How substitutions in an antibody play out against a MazZ-domain protein

The target here is a dATP/dGTP diphosphohydrolase MazZ domain-containing protein from Bacteroidota, and the sequence shown may be only one domain of it. The binder is an antibody Fv, a heavy-chain and a light-chain variable domain. The binding effects and the structures in this handout are all computed, not measured, and any of them may be mistaken.

Target sequence: MDIIALEKERLEWSLRTFTEATPMGSLQKAKEEIREIEEDITKNIKNPVEYADAIMCIFDVAARMGISAEEVMIAYEEKLTINMKRTWKKNSNNSYSHIKS

Starting design: VH: EVQLQESGPSLVKPSQTLSLTCSVTGDSVTDKSWSWIRKFPGNKLEYMGYILASGRTFYHPSLKSRISITRDTSKNQYYLQLNSVTTEDTATYYCASLRGDVWGAGTTVTVSS VL: DIVLTQSPATLSVTPGDSVSLSCRASQSVGASLHWYQQKSHESPRLLIKYATQSLSGIPSRFSGSGSGTDFTLSINSVETEDFGMYFCQQSYSPPYTFGGGTKLEIK

Predicted complex (target, then binder):
């Protein structure tokens, strides 16, 4: 079962279950899941469930904004390809930013 | 700014292969995703297929046995190849960015004996 | 394939009139419905993306509405430069498809 098929199933269930959910509501949930991931990193806890929760929230935001999971994954592939061609520099917080050339 | 220009034959005989070139300026052909779209007599538009920045392609199922979209990074071009054409392939052919914000001027191709 | 049905096929108006063009999808396309204009001897021009989003350089008299299966392009106070073909296109799911078009012509 691929991610597009899983997302179709999740969205159908979510729409009939959470009839008053909004894109902004799902985004607030995504922020909560990201904070939980941050806490796990601080405590060196390995828990894939928190990452799945965050991913589901982000897909739900897109879906409720009317953007299909298939569209998101096409954009994902495009961005990945572009980013692999860029030159990157390390930031002081150990993240990376691309160098405009 | 990104610009697209189609080139190729204006007349192709039935059963032959239609080959079109889209020349891309203002960006690298491998930094974006590109489409071929055609407009039939009678103003019907068909989204024929696309090539993603990754090089992966998608083709309209009705054309899948006959269509190929490729690109050449060194020439900064991408291509349409349509095999075994019939008079029903007579159309104006456009190259365009995947999301339709940039289009070529179009090239009219007639399939006729 | 997702079929997009545009109506009316032809719309005859006088400059200054306000008009609405319809696009109906055979199944939901969410908000992934885009509107194009094509004037004689020109390439298509993207007017509205994602049902409602304006683009830089497009006159404000063009607006879009709808989601799911029913979409509308509105032109407030049609100008002579607006006559031509209008197409909707969905990007919700491949194969991407266009509607049959609405011809906007002078009455």

Residues are numbered sequentially along each chain. In the starting model, the antibody sits on a largely helical face of the target that is rich in acidic residues, together with a short loop at Gly66 to Ser68. The heavy chain covers one side. Thr30 and Asp31 meet the target's Lys85, Asp31 through a salt bridge; Ser33 and Arg99 reach Glu78; Ser54 and Arg56 hold Glu77; and Ala53 rests against Thr81. The light chain covers the other side. Ala31, Ser32 and Tyr92 meet the loop, Ser32, Tyr50 and Ser91 hydrogen-bond to Glu71, and Ser93 and Pro94 touch Glu70. Each variant below changes the current lead, which at first is this starting design. Try to guess each answer before reading it.

Should I expect light-chain S32T to leave binding to the target intact, or change it? Change it, for the worse, by prediction. Ser32, in CDR-L1, hydrogen-bonds to the backbone of the target's Gly66 and to Glu71. The model cannot place Thr32 with confidence, so neither contact can be counted on. Threonine keeps the hydroxyl but is bulkier, and the extra size may be what fits poorly. The starting design remains the current lead.

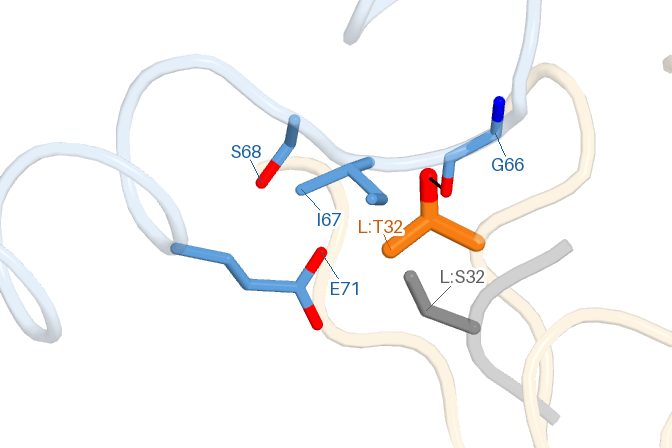
Close-up of light-chain S32T, with the old side chain in gray, the new one in orange, and the target's Gly66, Ile67, Ser68 and Glu71 in blue. Only one of the repeated predictions is pictured each time, with dashes for its possible hydrogen bonds; the text counts only contacts that most of the models share.

Is heavy-chain T30Q likely to be harmful to binding? Yes, likely harmful. Thr30, in CDR-H1, makes two hydrogen bonds to the target's Lys85, one from its backbone and one from its side chain. With Gln30 the model gives no reliable placement, and both drop out of view. Glutamine is polar too, so its greater length is a possible reason. The starting design is still the one to build on.

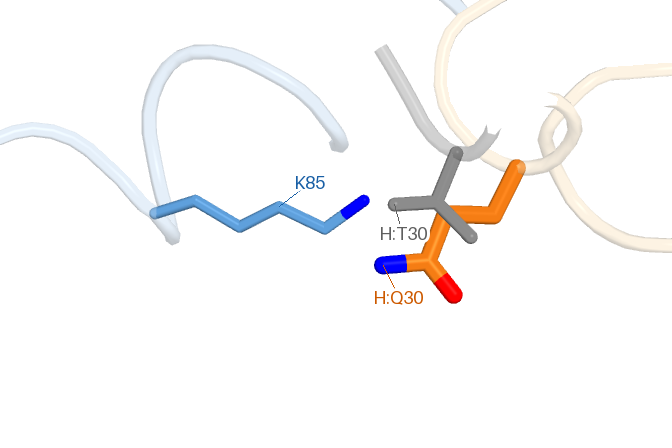
Close-up of heavy-chain T30Q with the target's Lys85.

Does the light-chain Y50F variant gain or lose affinity for the target compared with the current lead? It is predicted to lose affinity. Tyr50, in CDR-L2, hydrogen-bonds to the target's Glu71. Phenylalanine keeps the aromatic ring but lacks the hydroxyl, so it cannot make that bond, and the model leaves its position uncertain. The missing polar group probably accounts for the drop. The current lead does not change.

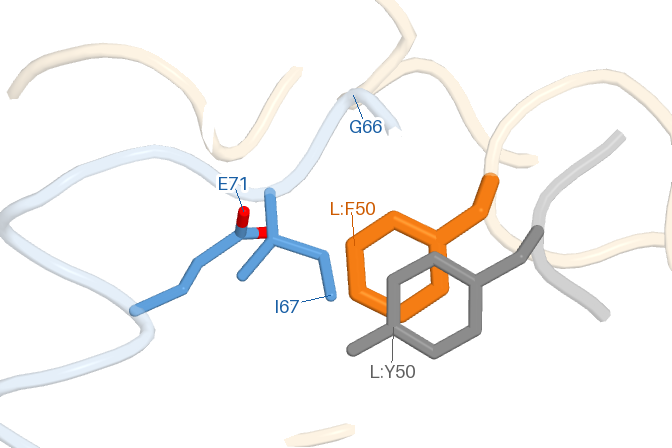
Close-up of light-chain Y50F with the target's Gly66, Ile67 and Glu71.

Does light-chain S91R improve, impair, or maintain binding? It likely improves it. Ser91, in CDR-L3, hydrogen-bonds to the target's Glu71. Arg91 makes only marginal contact with that residue in the model, and nearby Ser32 loses its bond to the Gly66 backbone. The listed contacts therefore do not explain the gain. One possibility is that a positive charge is simply welcome near an acidic residue. This variant becomes the current lead, and Arg91 is carried forward.

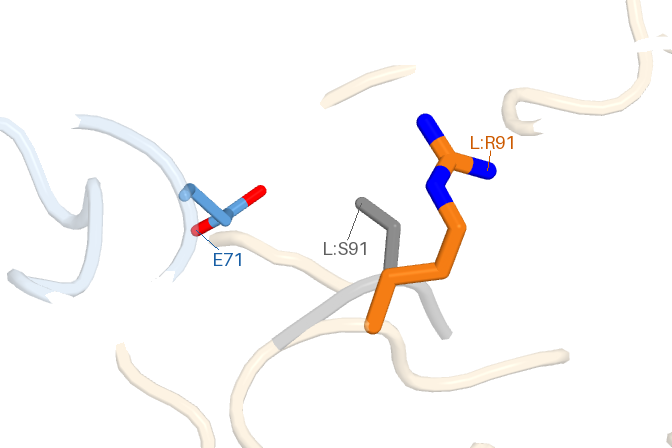
Close-up of light-chain S91R with the target's Glu71.

Is the heavy-chain T30V variant a stronger or weaker binder than the current lead? Neither; it is predicted to be about on par. Thr30 bonds to the target's Lys85 through both backbone and side chain. Val30 keeps the backbone bond and gives up the other, since its side chain is nonpolar. The side-chain bond may therefore add little here. The lead keeps Thr30.

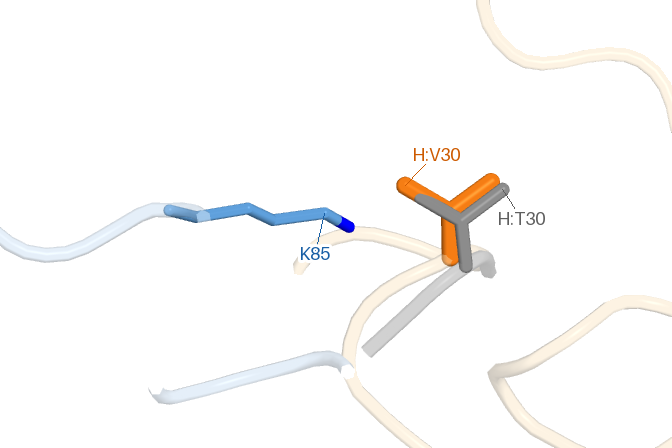
Close-up of heavy-chain T30V with the target's Lys85.

Does heavy-chain A53S hurt or help the binder's binding to the target? Neither, according to the prediction. Ala53, in CDR-H2, rests against the target's Thr81, and Ser53 does the same. The added hydroxyl finds no new partner in the model, which fits a result that hardly moves. Ala53 stays in the lead.

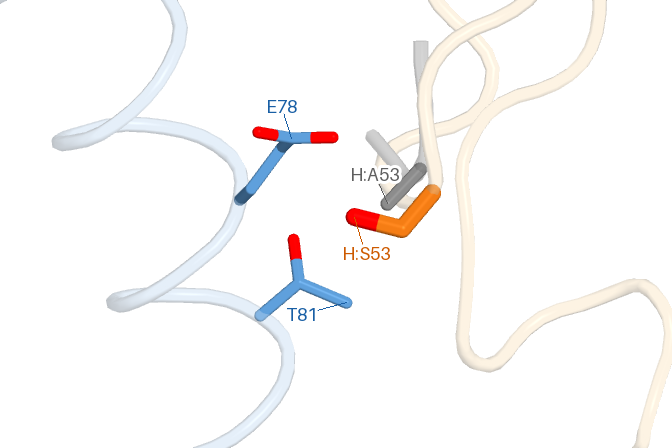
Close-up of heavy-chain A53S with the target's Glu78 and Thr81.

Should I expect light-chain R91E to leave binding intact, or change it? Change it, for the worse, and by a large predicted margin. Arg91 has only a marginal contact with the target's Glu71, and Glu91 has no dependable position at all. The substitution puts a negative charge where a positive one was, close to an acidic residue, so repulsion is a likely cause. The lead keeps Arg91.

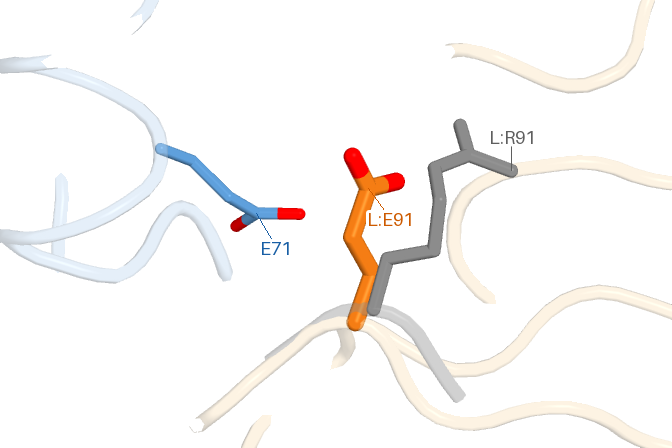
Close-up of light-chain R91E with the target's Glu71.

Light-chain S32T comes round once more, this time on a lead that carries Arg91. Is it likely to be harmful to binding? Yes, likely harmful. In this lead Ser32 bonds to the target's Glu71 but no longer to the Gly66 backbone. Thr32 is again not placed with confidence, and the remaining bond goes with it. The bulk of the extra methyl group is again a plausible reason. Ser32 stays.

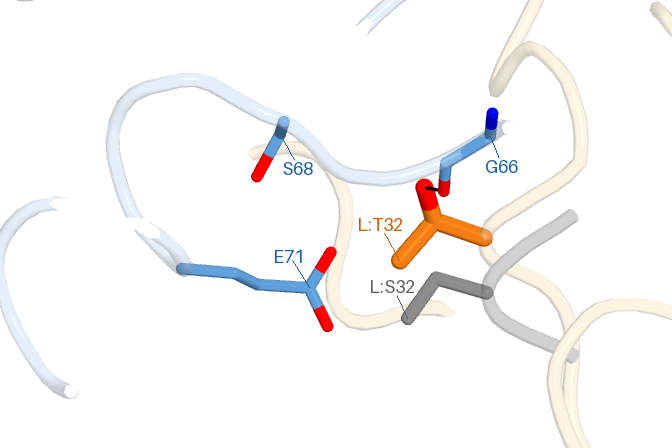
Close-up of light-chain S32T, on the lead with Arg91, with the target's Gly66, Ser68 and Glu71.

Does the heavy-chain R56H variant gain or lose affinity for the target compared with the current lead? Neither; affinity is predicted to be conserved. Arg56, in CDR-H2, forms a salt bridge with the target's Glu77, while His56 only packs against it. Elsewhere, heavy-chain Leu52 now touches Glu77 and light-chain Ser93 hydrogen-bonds to Glu70. These small gains may offset the lost salt bridge. The lead keeps Arg56.

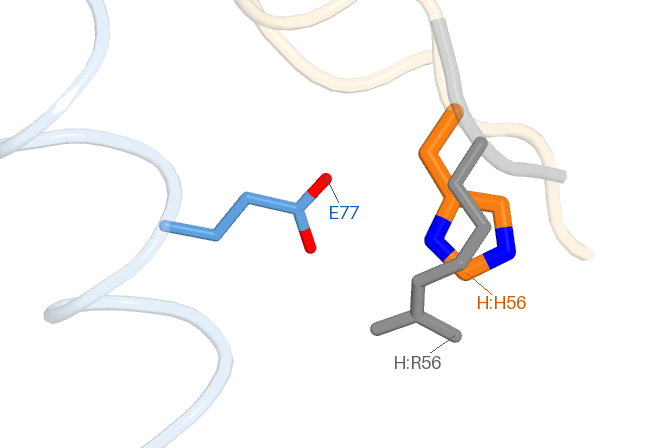
Close-up of heavy-chain R56H with the target's Glu77.

Does heavy-chain R99L improve, impair, or maintain binding? It likely impairs it, and the predicted loss is large. Arg99, in CDR-H3, forms a salt bridge with the target's Glu78. Leucine has no charge to offer, and the model does not settle on a position for it. Losing the charge pairing is the probable reason. Arg99 remains in the lead.

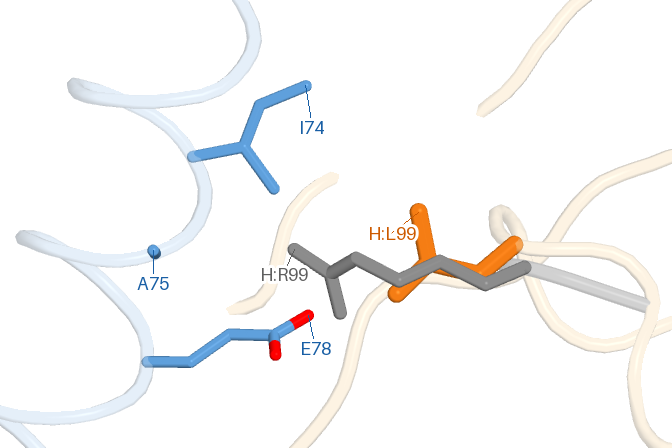
Close-up of heavy-chain R99L with the target's Ile74, Ala75 and Glu78.

Is the heavy-chain S33M variant a stronger or weaker binder than the current lead? Neither; the two are predicted to be about equal. Ser33, in CDR-H1, hydrogen-bonds to the target's Glu78. Met33 loses that bond but packs against Ile74 and Glu78. Nonpolar contact with Ile74 may make up for the missing polar one. The lead stays as it was, with Ser33.

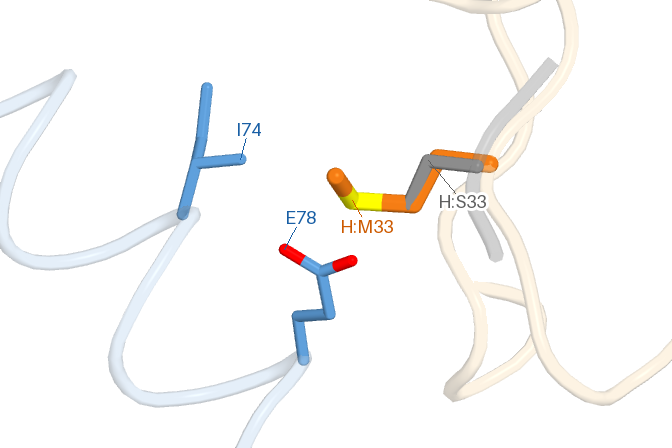
Close-up of heavy-chain S33M with the target's Ile74 and Glu78.

Does light-chain R91L hurt or help the binder's binding to the target? It hurts, by prediction. Arg91's slight contact with the target's Glu71 is not replaced by anything the model can place confidently. Leucine is sizeable but uncharged, so the result fits the idea that positive charge is what counts at this position. Arg91 is kept.

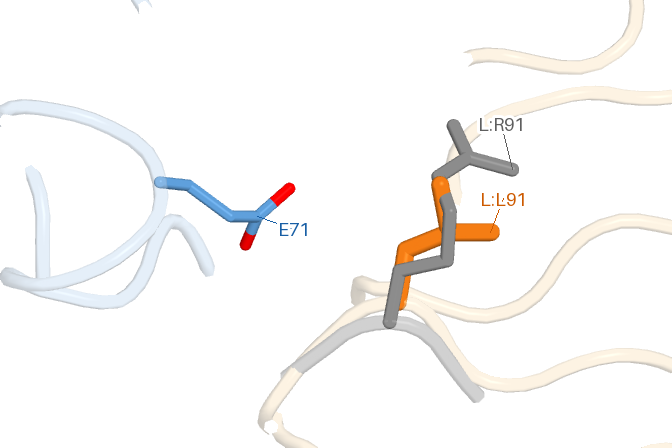
Close-up of light-chain R91L with the target's Glu71.

Should I expect heavy-chain S54R to leave binding intact, or change it? Change it, for the worse, the prediction says. Ser54, in CDR-H2, packs against the target's Glu77 and hydrogen-bonds to it through its side chain. Arg54 still packs there, but its bond to Glu77 comes from the backbone, and neighboring Ala53 loses its contact with Thr81. The much larger side chain may disturb its surroundings, despite a charge that should suit Glu77. Ser54 stays in the lead.

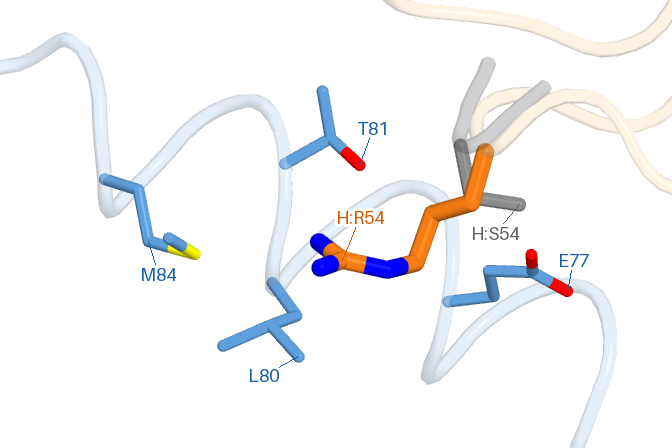
Close-up of heavy-chain S54R with the target's Glu77, Leu80, Thr81 and Met84.

Is heavy-chain A53N likely to be harmful to binding? No, likely beneficial. Ala53 only rests against the target's Thr81. Asn53 keeps that contact, packs against Glu78 as well, and hydrogen-bonds through its side chain to the Glu78 backbone. Heavy-chain Leu52 and Arg56 also come to pack against Glu77. A polar side chain long enough to find a partner is the likely advantage. This variant is the new current lead, now with Arg91 and Asn53.

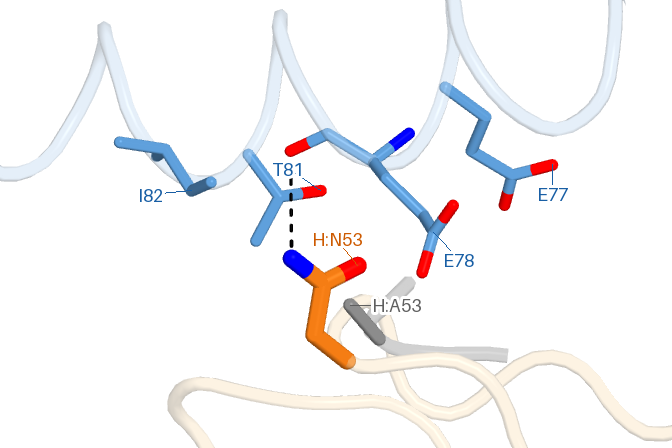
Close-up of heavy-chain A53N with the target's Glu77, Glu78, Thr81 and Ile82.

Does the light-chain S93R variant gain or lose affinity for the target compared with the current lead? Neither; affinity is predicted to hold steady. Ser93, in CDR-L3, has only a faint contact with the target's Glu70. Arg93 packs against Glu70 and forms a salt bridge with it, but also comes close to Lys8, another positive charge. Attraction and repulsion may roughly cancel. Ser93 stays.

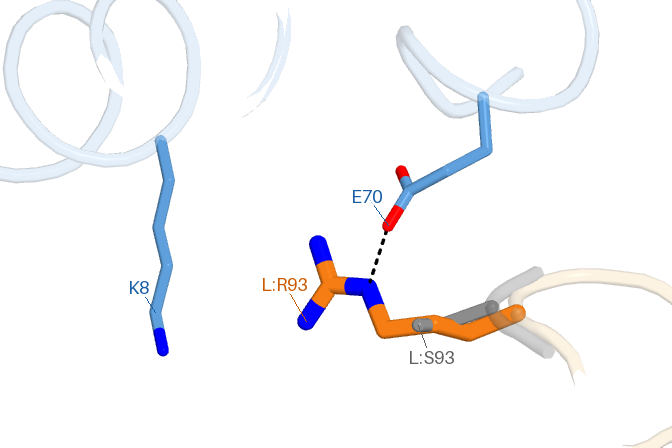
Close-up of light-chain S93R with the target's Lys8 and Glu70.

Does heavy-chain L52F improve, impair, or maintain binding? It likely impairs it. Leu52, in CDR-H2, packs against the target's Ile74 and Glu77, and so does Phe52. What changes is nearby, where Arg56 no longer packs against Glu77. The bulkier aromatic ring may crowd that neighbor. The lead keeps Leu52.

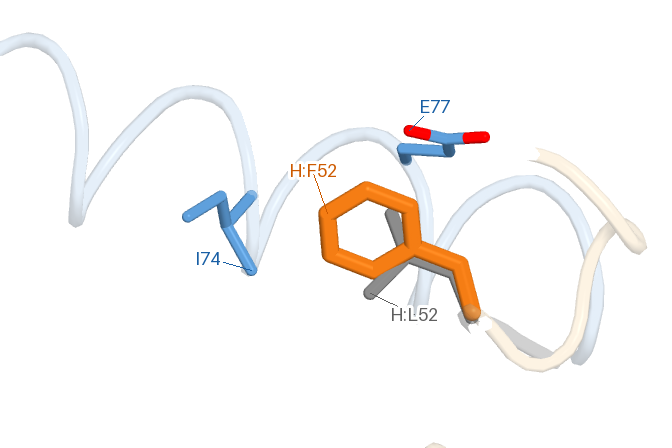
Close-up of heavy-chain L52F with the target's Ile74 and Glu77.

Is the heavy-chain S33D variant a stronger or weaker binder than the current lead? Weaker, by prediction. Ser33 hydrogen-bonds to the target's Glu78. Asp33 packs against the same residue but brings one negative charge up to another, and that repulsion is the likely cost. Ser33 remains in place.

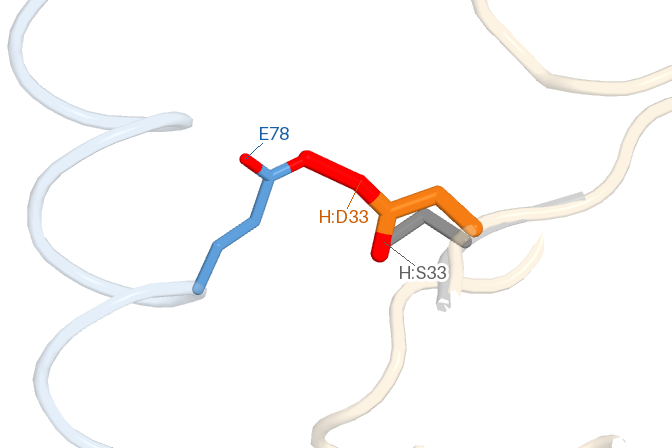
Close-up of heavy-chain S33D with the target's Glu78.

Does light-chain P94Q hurt or help the binder's binding to the target? It helps, by prediction. Pro94, in CDR-L3, packs against the target's Glu70. Gln94 still packs there and adds a hydrogen bond from its backbone to Glu70, while heavy-chain Leu52 loses its contact with Ile74. Proline's backbone is more limited in hydrogen bonding than that of other residues, so lifting that limit may be what helps. This variant becomes the current lead.

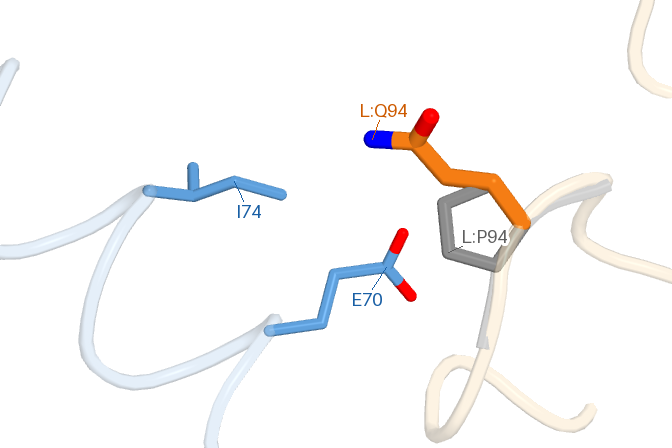
Close-up of light-chain P94Q with the target's Glu70 and Ile74.

That completes the series, and the last lead is the overall best. It differs from the starting design by light-chain S91R, heavy-chain A53N and light-chain P94Q, and it is predicted to bind far better, though its modelled interface is only moderately confident.

Final design: VH: EVQLQESGPSLVKPSQTLSLTCSVTGDSVTDKSWSWIRKFPGNKLEYMGYILNSGRTFYHPSLKSRISITRDTSKNQYYLQLNSVTTEDTATYYCASLRGDVWGAGTTVTVSS VL: DIVLTQSPATLSVTPGDSVSLSCRASQSVGASLHWYQQKSHESPRLLIKYATQSLSGIPSRFSGSGSGTDFTLSINSVETEDFGMYFCQQRYSQPYTFGGGTKLEIK

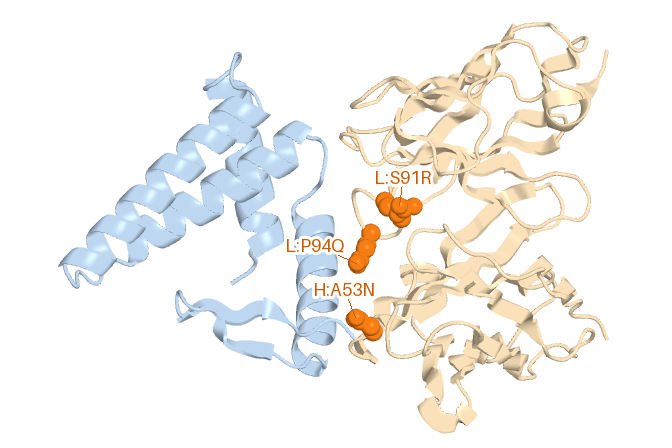
The whole final complex, with the target in pale blue, the binder in pale orange, and the side chains that differ from the start as orange spheres.

What does this target want from a binder? Above all, the predictions favor an answer to its acidic residues. Heavy-chain Arg99, paired with Glu78, looks hardest to replace, as leucine there is predicted to cost a great deal. At light-chain 91, arginine is favored over serine, leucine and especially glutamate, even though its modelled contact is slight. Negative charge is best avoided there and at heavy-chain 33, where serine or methionine is expected to serve equally well.

Positive charge is not a cure-all, however. Arginine is predicted to hurt at heavy-chain 54, where small, polar serine suits Glu77, and to change little at light-chain 93. At heavy-chain 56, arginine and histidine come out about level.

Size and polar groups matter too. The predictions favor serine over threonine at light-chain 32, tyrosine with its hydroxyl at light-chain 50, and leucine over phenylalanine at heavy-chain 52. Heavy-chain 53 rewards asparagine, while alanine and serine look interchangeable. Heavy-chain 30 tolerates threonine or valine, both of which keep the backbone bond to Lys85, but not glutamine. Light-chain 94 favors glutamine over proline. Heavy-chain Asp31, with its salt bridge to Lys85, and light-chain Ala31 and Tyr92, at the loop, also contribute contacts, but no substitution tests them, so their importance remains an open question.